# Mutating a minibinder against a DUF4505 domain-containing protein

A cysteine on a strand, close to two phenylalanines on a helix, marked the site addressed by this 63-residue minibinder. The target was a DUF4505 domain-containing protein from Rhabditida, possibly a single domain of it. All structures and binding effects described here were computed, and would need experiments to confirm them.

Target sequence: MRENDFILREYFYYISHEGMLFLDDSRAKNFTSAYKDIDFLNFFYKQLRYNTTDRYADSFPYLSRCGIERNYLRCDDRPIVFTDIQGDGTLLRIGQSTRTFPFEPTSLSMLSNGRLYHNSPFGDYALIMSKTADKLFPLFTFDKQGYPVKFRWKGEEYVLTNEIRKTVEPE

Starting binder sequence: MLSYVPLWMLLIEFAKARGIELKDQTKEELKSYSIEILVENGDTEMTDDLINEFVDIVYEAVQ

This is the structural model for those sequences.
């Protein structure tokens, strides 16, 4: 009789530009108040999708579903924020979870806001957290406008595609 | 509603307060804890089937 169940358990979350997960109405949004339970975070990111329901989509574009519980999500920038480089430089850590995504150097792209982005397991693109991006900054070659065009990594040089920038900030 | 915090988060806090590890619990134990939390919070909307579904999800996630 699942089809006749009208019980909706709805919760509201926020992801900061530092990849930290909070309840949306949390008064303090800092490292201490961020949600850090690994099993929950791994599940949260596993179930993340676009909010295609007719509820709250204008304010909460994303949804992570825990069975009958709907975890609506909004974020400062992107729902996926890479917070660390792991696996001897081959993996990007997703938020404060233990989930990872392959590091694809050619997908690195900077937007006009000065933030660094990368291909994402979910959505169009993901944010590289600023502290992590700062570690990569010395490895770029920049054009005259200040945008990265090449990236040196582990003895290789990568020509950046800039597909994210072309898509998000077209001329 | 008395709880604006997801049941999963309440279960994590329940476990911390009692010094238990969720990964070491049976489904029956997780269900018992979940029911205790729901009763404490005055939550009457979770049917037995919905509690079982929640417990199954948590049990698999903590393995």
């Amino acid at each position: 009789m699942r089809e006749n169940d009208f019980i909706l358990r709805e919760y509201f979350y926020y992801i900061s530009h530092e990849g930290m997960l909070f309840l949306d109405d949390s008064r303090a949004k800092n490292f201490t108040s961020a949600y850090k339970d690994i099993d929950f975070l791994n599940f949260f990111y596993k179930q993340l999708r676009y909010n295609t329901t007719d509820r709250y989509a204008d304010s909460f574009p994303y949804l992570s579903r825990c069975g009958i519980e709907r975890n609506y999500l909004r974020c400062d920038d992107r729902p996926i924020v890479f917070t660390d480089i792991q696996g001897d430089g081959t993996l990007l850590r997703i938020g404060q979870s233990t989930r990872t995504f392959p590091f694809e150097p050619t997908s690195l792209s900077m937007l006009s806001n000065g933030r660094l982005y990368h291909n994402s397991p979910f959505g169009d693109y993901a944010l590289i957290m600023s502290k992590t991006a700062d570690k990569l900054f010395p490895l770029f070659t920049f054009d005259k406008q200040g945008y990265p065009v090449k990236f040196r990594w582990k003895g290789e040089e990568y020509v950046l595609t800039n597909e994210i920038r072309k898509t998000v900030e077209p001329e | 509603m008395l709880s604006y915090v997801p049941l999963w988060m309440l279960l994590i806090e329940f476990a911390k307060a009692r010094g238990i590890e969720l990964k070491d619990q049976t489904k029956e134990e997780l269900k018992s804890y979940s029911i205790e939390i729901l009763v404490e919070n005055g939550d009457t909307e979770m049917t037995d089937d919905l509690i079982n579904e929640f417990v199954d999800i948590v049990y698999e996630a903590v393995q």

In the binder's first helix, Pro6 lay against target Tyr11, Tyr13 and Leu23, Trp8 against target Phe40, Phe43 and Cys66, and Met9 against target Tyr35 and Phe40. In its third helix, Leu50 met target Ile68, and Ile57 met target Phe43 and Gly67. Each candidate was made from, and compared with, the best design so far, called the template.

## Candidate 1: L50M and F54V

With L50M and F54V, both in the third helix, computed binding went up sharply. Binder Met50 kept the leucine's contact with target Ile68 and also reached target Arg9. Binder Phe54 had lacked a steady partner, whereas the smaller Val54 rested against target Ile68 and Glu69. Binder Glu53 lost its salt bridge to target Arg2 but gained contact with target Gly67. Together the mutations probably seated the helix better around Ile68, and this candidate became the template.

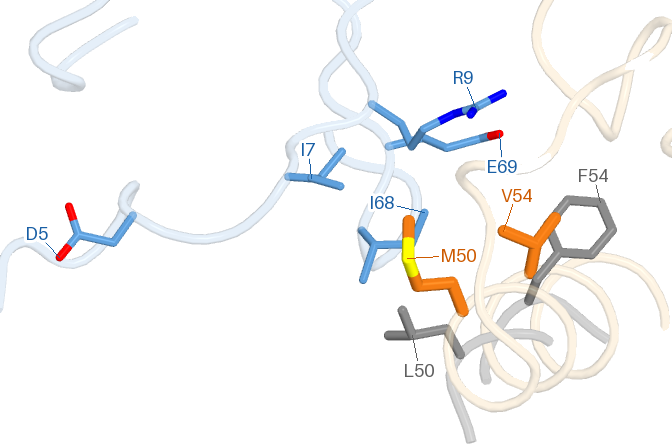
L50M and F54V near target Arg9, Ile68 and Glu69, with old side chains in gray, new ones in orange and target residues in blue. Here and below, any dashes link polar atoms that lie close in one sampled model; the text follows the consensus of the predictions, so the two can differ.

## Candidate 2: P6A and L7P

The first-helix pair P6A and L7P was far inferior by the score. In the template, binder Pro6 touched target Tyr11, and binder Leu7 made a backbone hydrogen bond to target Glu69. The candidate could not be placed reliably on the target. Proline lacks an amide hydrogen and restricts the backbone, so it may have disrupted that bond, although the loss of Pro6 could also have mattered.

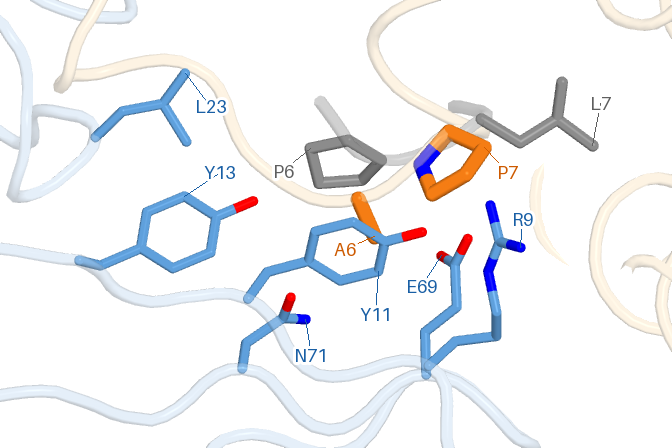
P6A and L7P laid onto the template's pose, near target Tyr11, Tyr13 and Glu69.

## Candidate 3: I12H and E45D

Computed binding fell steeply with I12H and E45D. Binder Ile12, in the first helix, had touched target Asp37, while binder Glu45, in a loop, had met target Ile7 and formed a salt bridge with target Arg9. No dependable arrangement of the new complex emerged. The shorter aspartate may have fallen short of the arginine, or the polar histidine ring may have fitted poorly.

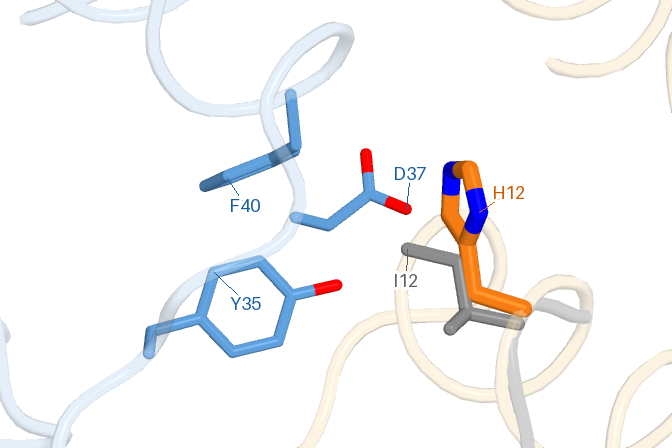
I12H laid onto the template's pose, beside target Tyr35, Asp37 and Phe40.

## Candidate 4: M50L

The reversion M50L proved inferior by the score. Binder Leu50 touched target Ile7 and Ile68 but missed Arg9, and binder Val54 lost its contact with target Ile68. This single mutation showed that methionine contributed in its own right, perhaps because its longer, flexible chain could span Arg9 and Ile68. Met50 stayed in the template.

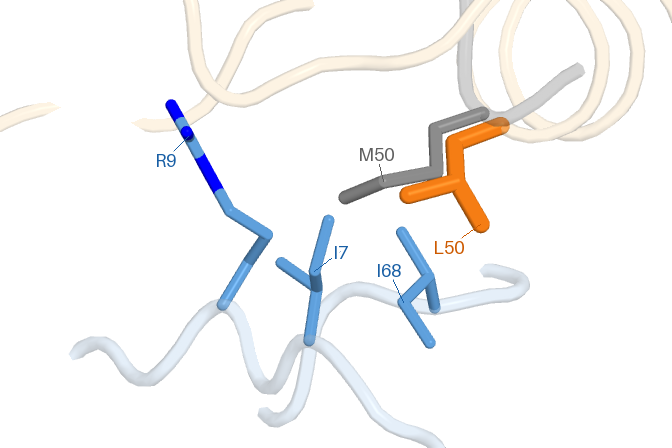
M50L beside target Ile7, Arg9 and Ile68.

## Candidate 5: W8L and V54H

Combining W8L with V54H sent computed binding far down. Binder Leu8 retained the tryptophan's contacts with target Phe40, Phe43 and Cys66 and made a backbone hydrogen bond to target Glu69, but no longer reached target Asp39. Binder His54 left target Ile68 and Glu69 to hydrogen-bond with the backbone of target Cys66. The binder shifted, losing its Glu45 salt bridge and bringing its Glu13 near the like-charged target Asp37. The new hydrogen bonds apparently could not offset these changes.

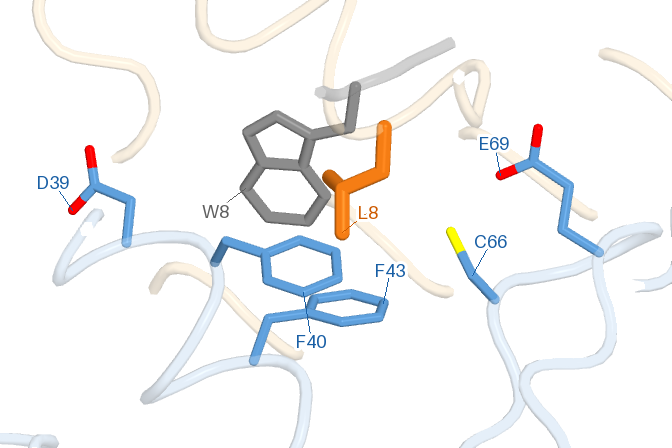
W8L among target Asp39, Phe40, Phe43, Cys66 and Glu69.

## Candidate 6: I12Y and A61H

The candidate carrying I12Y and A61H was also far inferior by the score. Binder Tyr12 exchanged target Asp37 for Asp39, Phe40 and Phe43. Late in the third helix, binder Ala61 had only grazed target Asp39, whereas His61 met target Phe43 and hydrogen-bonded to target Lys46. These added contacts did not explain the decline.

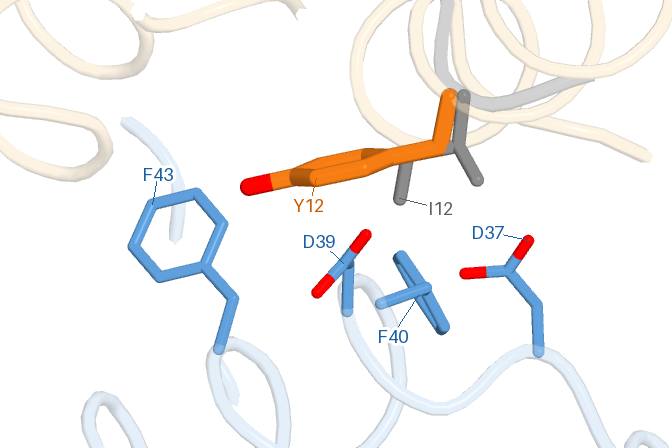
I12Y near target Asp37, Asp39, Phe40 and Phe43, with the old binder laid onto the new pose.

## Candidate 7: M1R and I12V

M1R and I12V together raised computed binding. Neither methionine nor arginine at the binder's N-terminus held a steady target contact, and binder Val12 touched target Asp37 just as isoleucine had. Valine preserved a branched, nonpolar side chain with one carbon fewer, but the contacts did not reveal which mutation helped. Both entered the template.

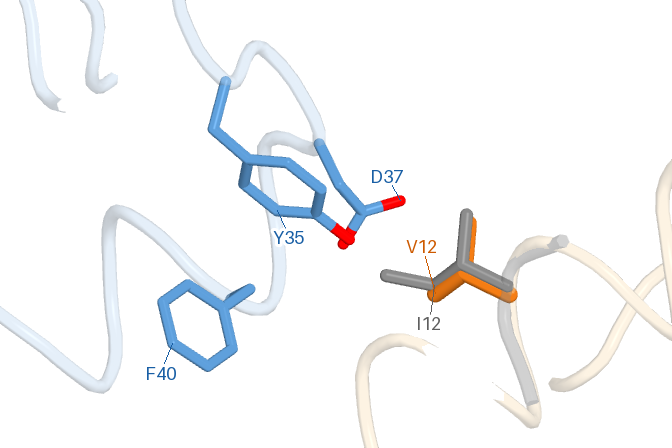
I12V beside target Tyr35, Asp37 and Phe40.

## Candidate 8: A61W

A61W left computed binding essentially unchanged. Where alanine had only brushed the surface, binder Trp61 lay against target Asp39, Asn42, Phe43 and Lys46 and hydrogen-bonded to the Asp39 backbone. The cost of shielding this largely polar patch from water may have cancelled the extra packing. The template kept Ala61.

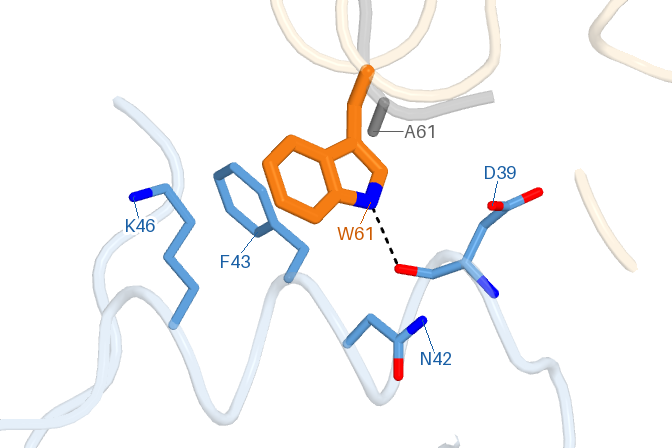
A61W beside target Asp39, Asn42, Phe43 and Lys46.

## Candidate 9: L7F and E53Q

After L7F and E53Q, computed binding dropped greatly. Binder Phe7 preserved the backbone hydrogen bond to target Glu69. In the third helix, binder Glu53 had rested on target Gly67 and Ile68, but the neutral Gln53 only skimmed Ile68. Binder Met9 also lost target Tyr13 and Leu23, and binder Met50 lost target Arg9. A looser fit at the Gly67 loop was one plausible cause, though neither mutation was tested alone.

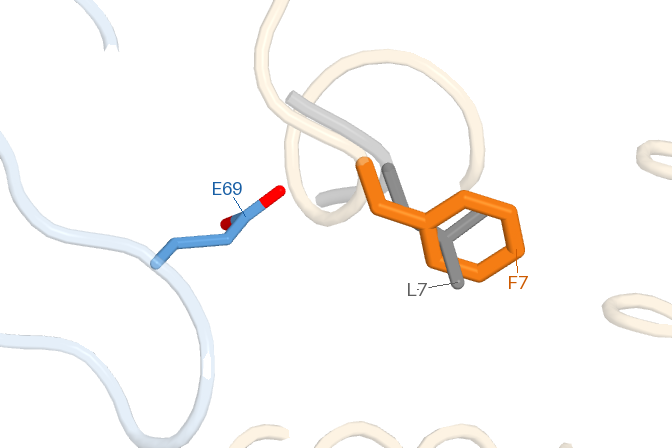
L7F beside target Glu69.

## Candidate 10: P6Q and M9W

Two first-helix mutations, P6Q and M9W, gave a candidate superior by the score. Locally, contact shrank: binder Gln6 gave up the proline's contact with target Tyr11, and binder Trp9 touched only target Tyr35, where methionine had also reached Tyr13, Leu23 and Phe40.

The binder shifted, however. Its Leu2 made a backbone hydrogen bond to target Arg9, its Ser3 met target Tyr11, and its Tyr4 met target Cys66. This engagement of the N-terminus seemed to outweigh the losses, which included the bond from binder Leu7 to target Glu69 and the salt bridge from binder Asp43 to target Arg9. Both mutations were carried forward.

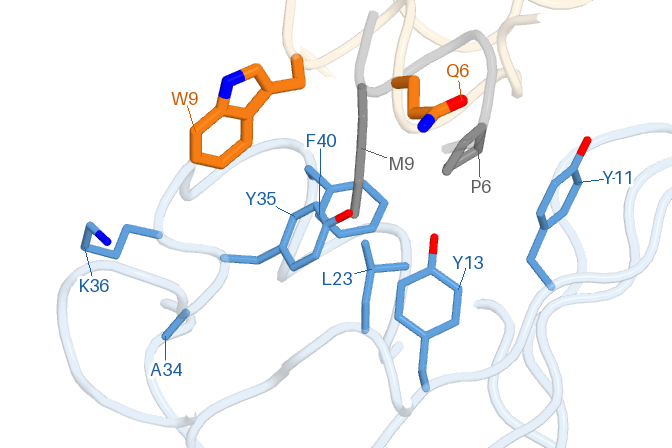
M9W and P6Q near target Tyr11, Tyr13, Leu23, Tyr35 and Phe40.

## Candidate 11: E53H

On its own, E53H lowered computed binding. In the new template, binder Glu53 lay against target Gly67 and hydrogen-bonded to the backbone of target Ile68. His53 kept the packing but lost the bond. A carboxylate is a good acceptor for a backbone amide, and the histidine ring probably could not reproduce its geometry. Glu53 was retained.

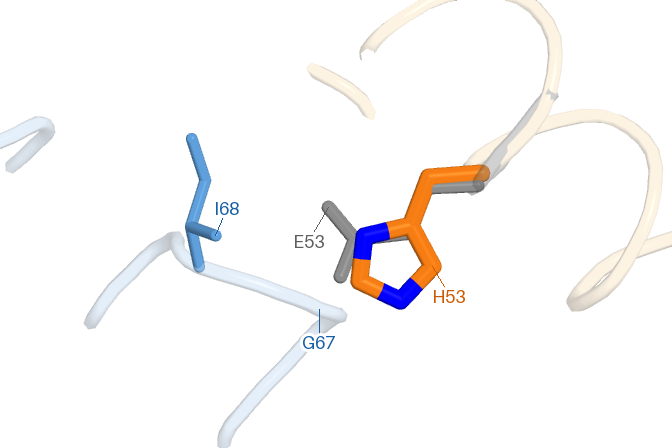
E53H beside target Gly67 and Ile68.

## Candidate 12: V5H and E53H

Pairing V5H with E53H made a candidate far inferior by the score. Binder Val5, in the first helix, had touched target Tyr35 and Phe40. His5 instead lodged among target Tyr13, Phe40, Phe44, Cys66 and Asn71, hydrogen-bonding to Tyr13 and Asn71. Binder His53 again lacked the backbone bond, and binder Met50 lost target Ile68. The decline exceeded that of E53H alone, suggesting an added cost for burying a polar ring in largely aromatic surroundings.

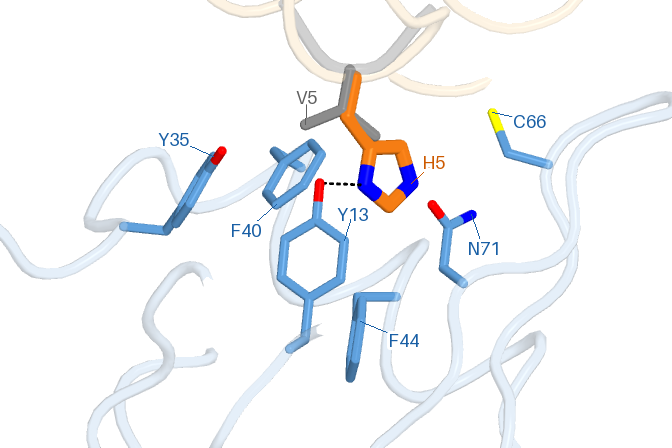
V5H among target Tyr13, Tyr35, Phe40, Phe44, Cys66 and Asn71.

## Candidate 13: E53L

E53L brought computed binding down sharply. No trustworthy placement was found for this candidate, so its contacts could not be read. A leucine side chain cannot form the hydrogen bond that binder Glu53 made to target Ile68. Together with the histidine result, this suggested that the target loop favored glutamate's particular reach and polar tip.

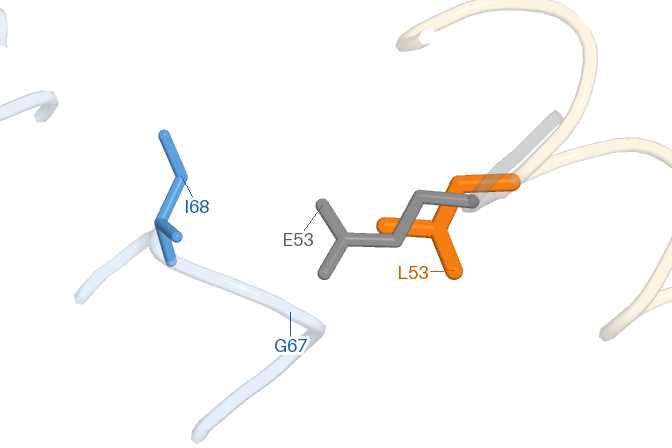
E53L beside target Gly67 and Ile68.

## Candidate 14: W9M

The reversion W9M was superior by the score and became the template. Binder Met9 touched target Tyr35, Asp37 and Phe40, whereas tryptophan had reached only Tyr35. The flexible chain presumably followed this surface better than a rigid indole. The design now differed from candidate 7 only by P6Q, which pointed to that mutation as the source of the gain in candidate 10.

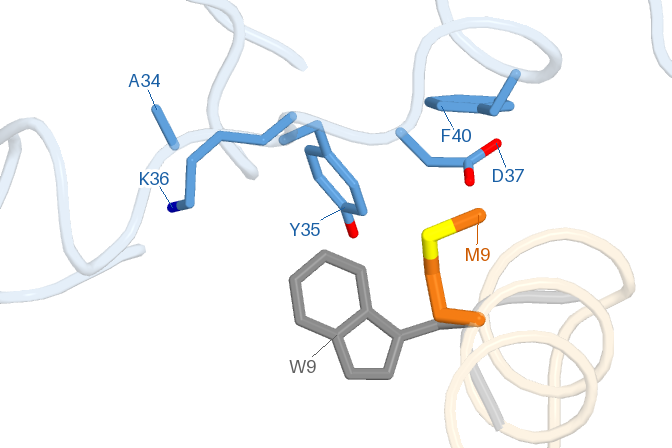
W9M near target Tyr35, Asp37 and Phe40.

## Candidate 15: S3Y and W8F

A large fall in computed binding followed S3Y and W8F. Binder Ser3, in the N-terminal loop, had rested on target Tyr11, and binder Trp8 had covered target Asp39, Phe40 and Phe43. The candidate's position on the target was uncertain. Tyrosine may have crowded the loop, or phenylalanine may have been too small to replace the indole.

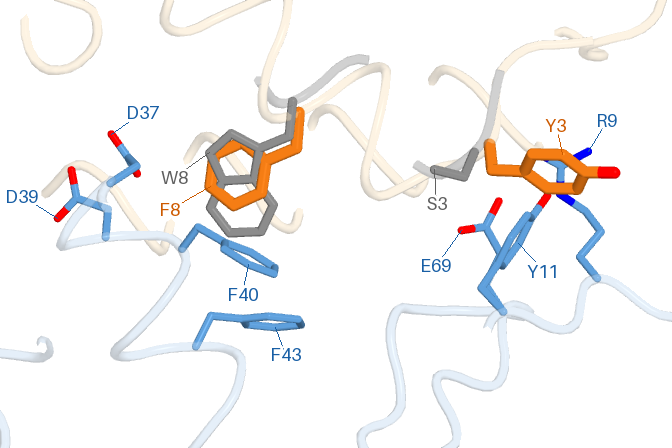
S3Y and W8F laid onto the template's pose, near target Tyr11, Asp39, Phe40 and Phe43.

## Candidate 16: R1E and V5I

With R1E and V5I, the candidate was about level with the template. Binder Glu1 removed the like-charge approach of Arg1 to target Arg9 but found no steady partner. Binder Ile5 kept target Tyr35 and Phe40 and added Tyr13. Position 5 appeared to tolerate a slightly larger aliphatic group, although opposing effects could have cancelled. Neither mutation was kept.

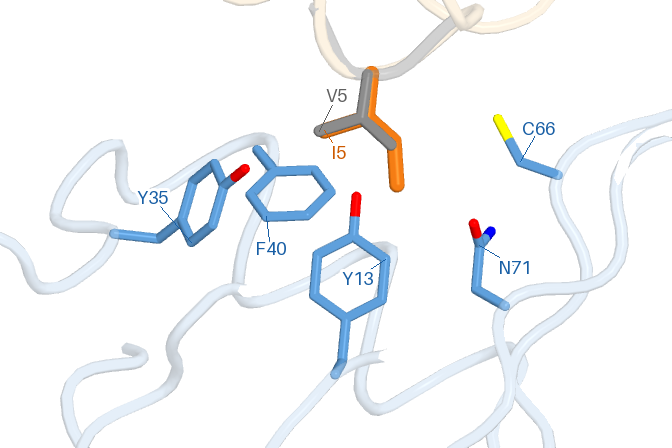
V5I among target Tyr13, Tyr35 and Phe40.

## Candidate 17: Y4F and A61M

Y4F with A61M was far inferior by the score. Early in the first helix, binder Tyr4 had lain against target Cys66, Ile68 and Glu69. Phe4, lacking the hydroxyl, kept the backbone bond to Glu69 but packed against target Phe40 and Cys66. Binder Met61 met target Asp39 and Phe43, while binder Trp8 lost both target phenylalanines and gained Asp37. Displacement of the tryptophan was a likely cause, and either mutation could have produced it.

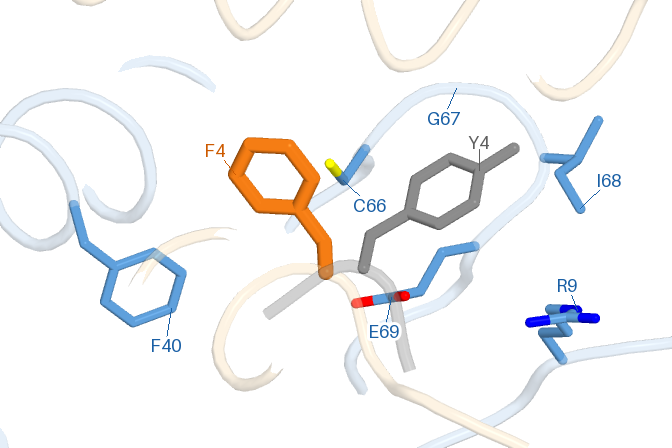
Y4F near target Phe40, Cys66, Ile68 and Glu69.

## The final design: M1R, P6Q, I12V, L50M and F54V

Candidate 14 was the best design overall. It was far superior to the starting binder by the score, and its interface was predicted with confidence.

Final binder sequence: RLSYVQLWMLLVEFAKARGIELKDQTKEELKSYSIEILVENGDTEMTDDMINEVVDIVYEAVQ

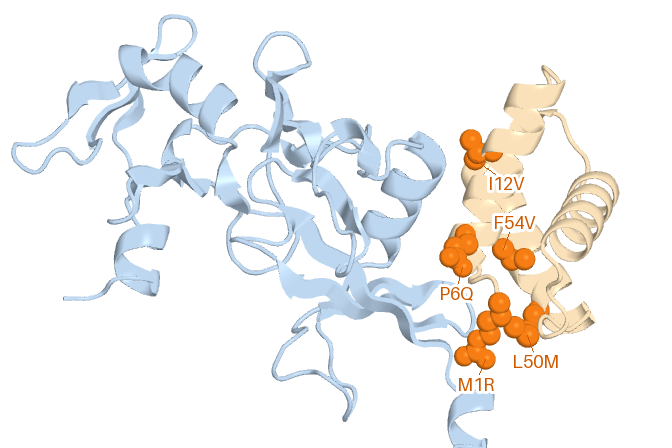
The final complex, with the target in pale blue, the binder in pale orange and side chains that differ from the start as orange spheres.

## What the predictions favored

The predictions favored nonpolar packing around target Phe40: tryptophan at binder position 8, reaching target Phe43, and flexible methionine at 9 with a compact aliphatic residue at 5, both reaching target Tyr35. Binder Ile57 completed this patch against target Phe43 and Cys66.

Around the target's Gly67 and Ile68 loop, the preferred binder had tyrosine at 4, methionine at 50 and glutamate at 53 to bond with the target backbone. Glutamine was favored over proline at binder position 6, apparently because it let the N-terminus engage target Arg9 and Tyr11. The binder's valines at 12 and 54 accompanied gains but were never tested alone.

The clearest things to avoid in the binder were replacing Glu53, leucine at 50 and tryptophan at 9. Paired mutations also cautioned against proline at 7, smaller residues at 8, histidine at 5 and rings at 12 or 54. Larger side chains at position 61 added contacts, but no candidate carrying one improved computed binding.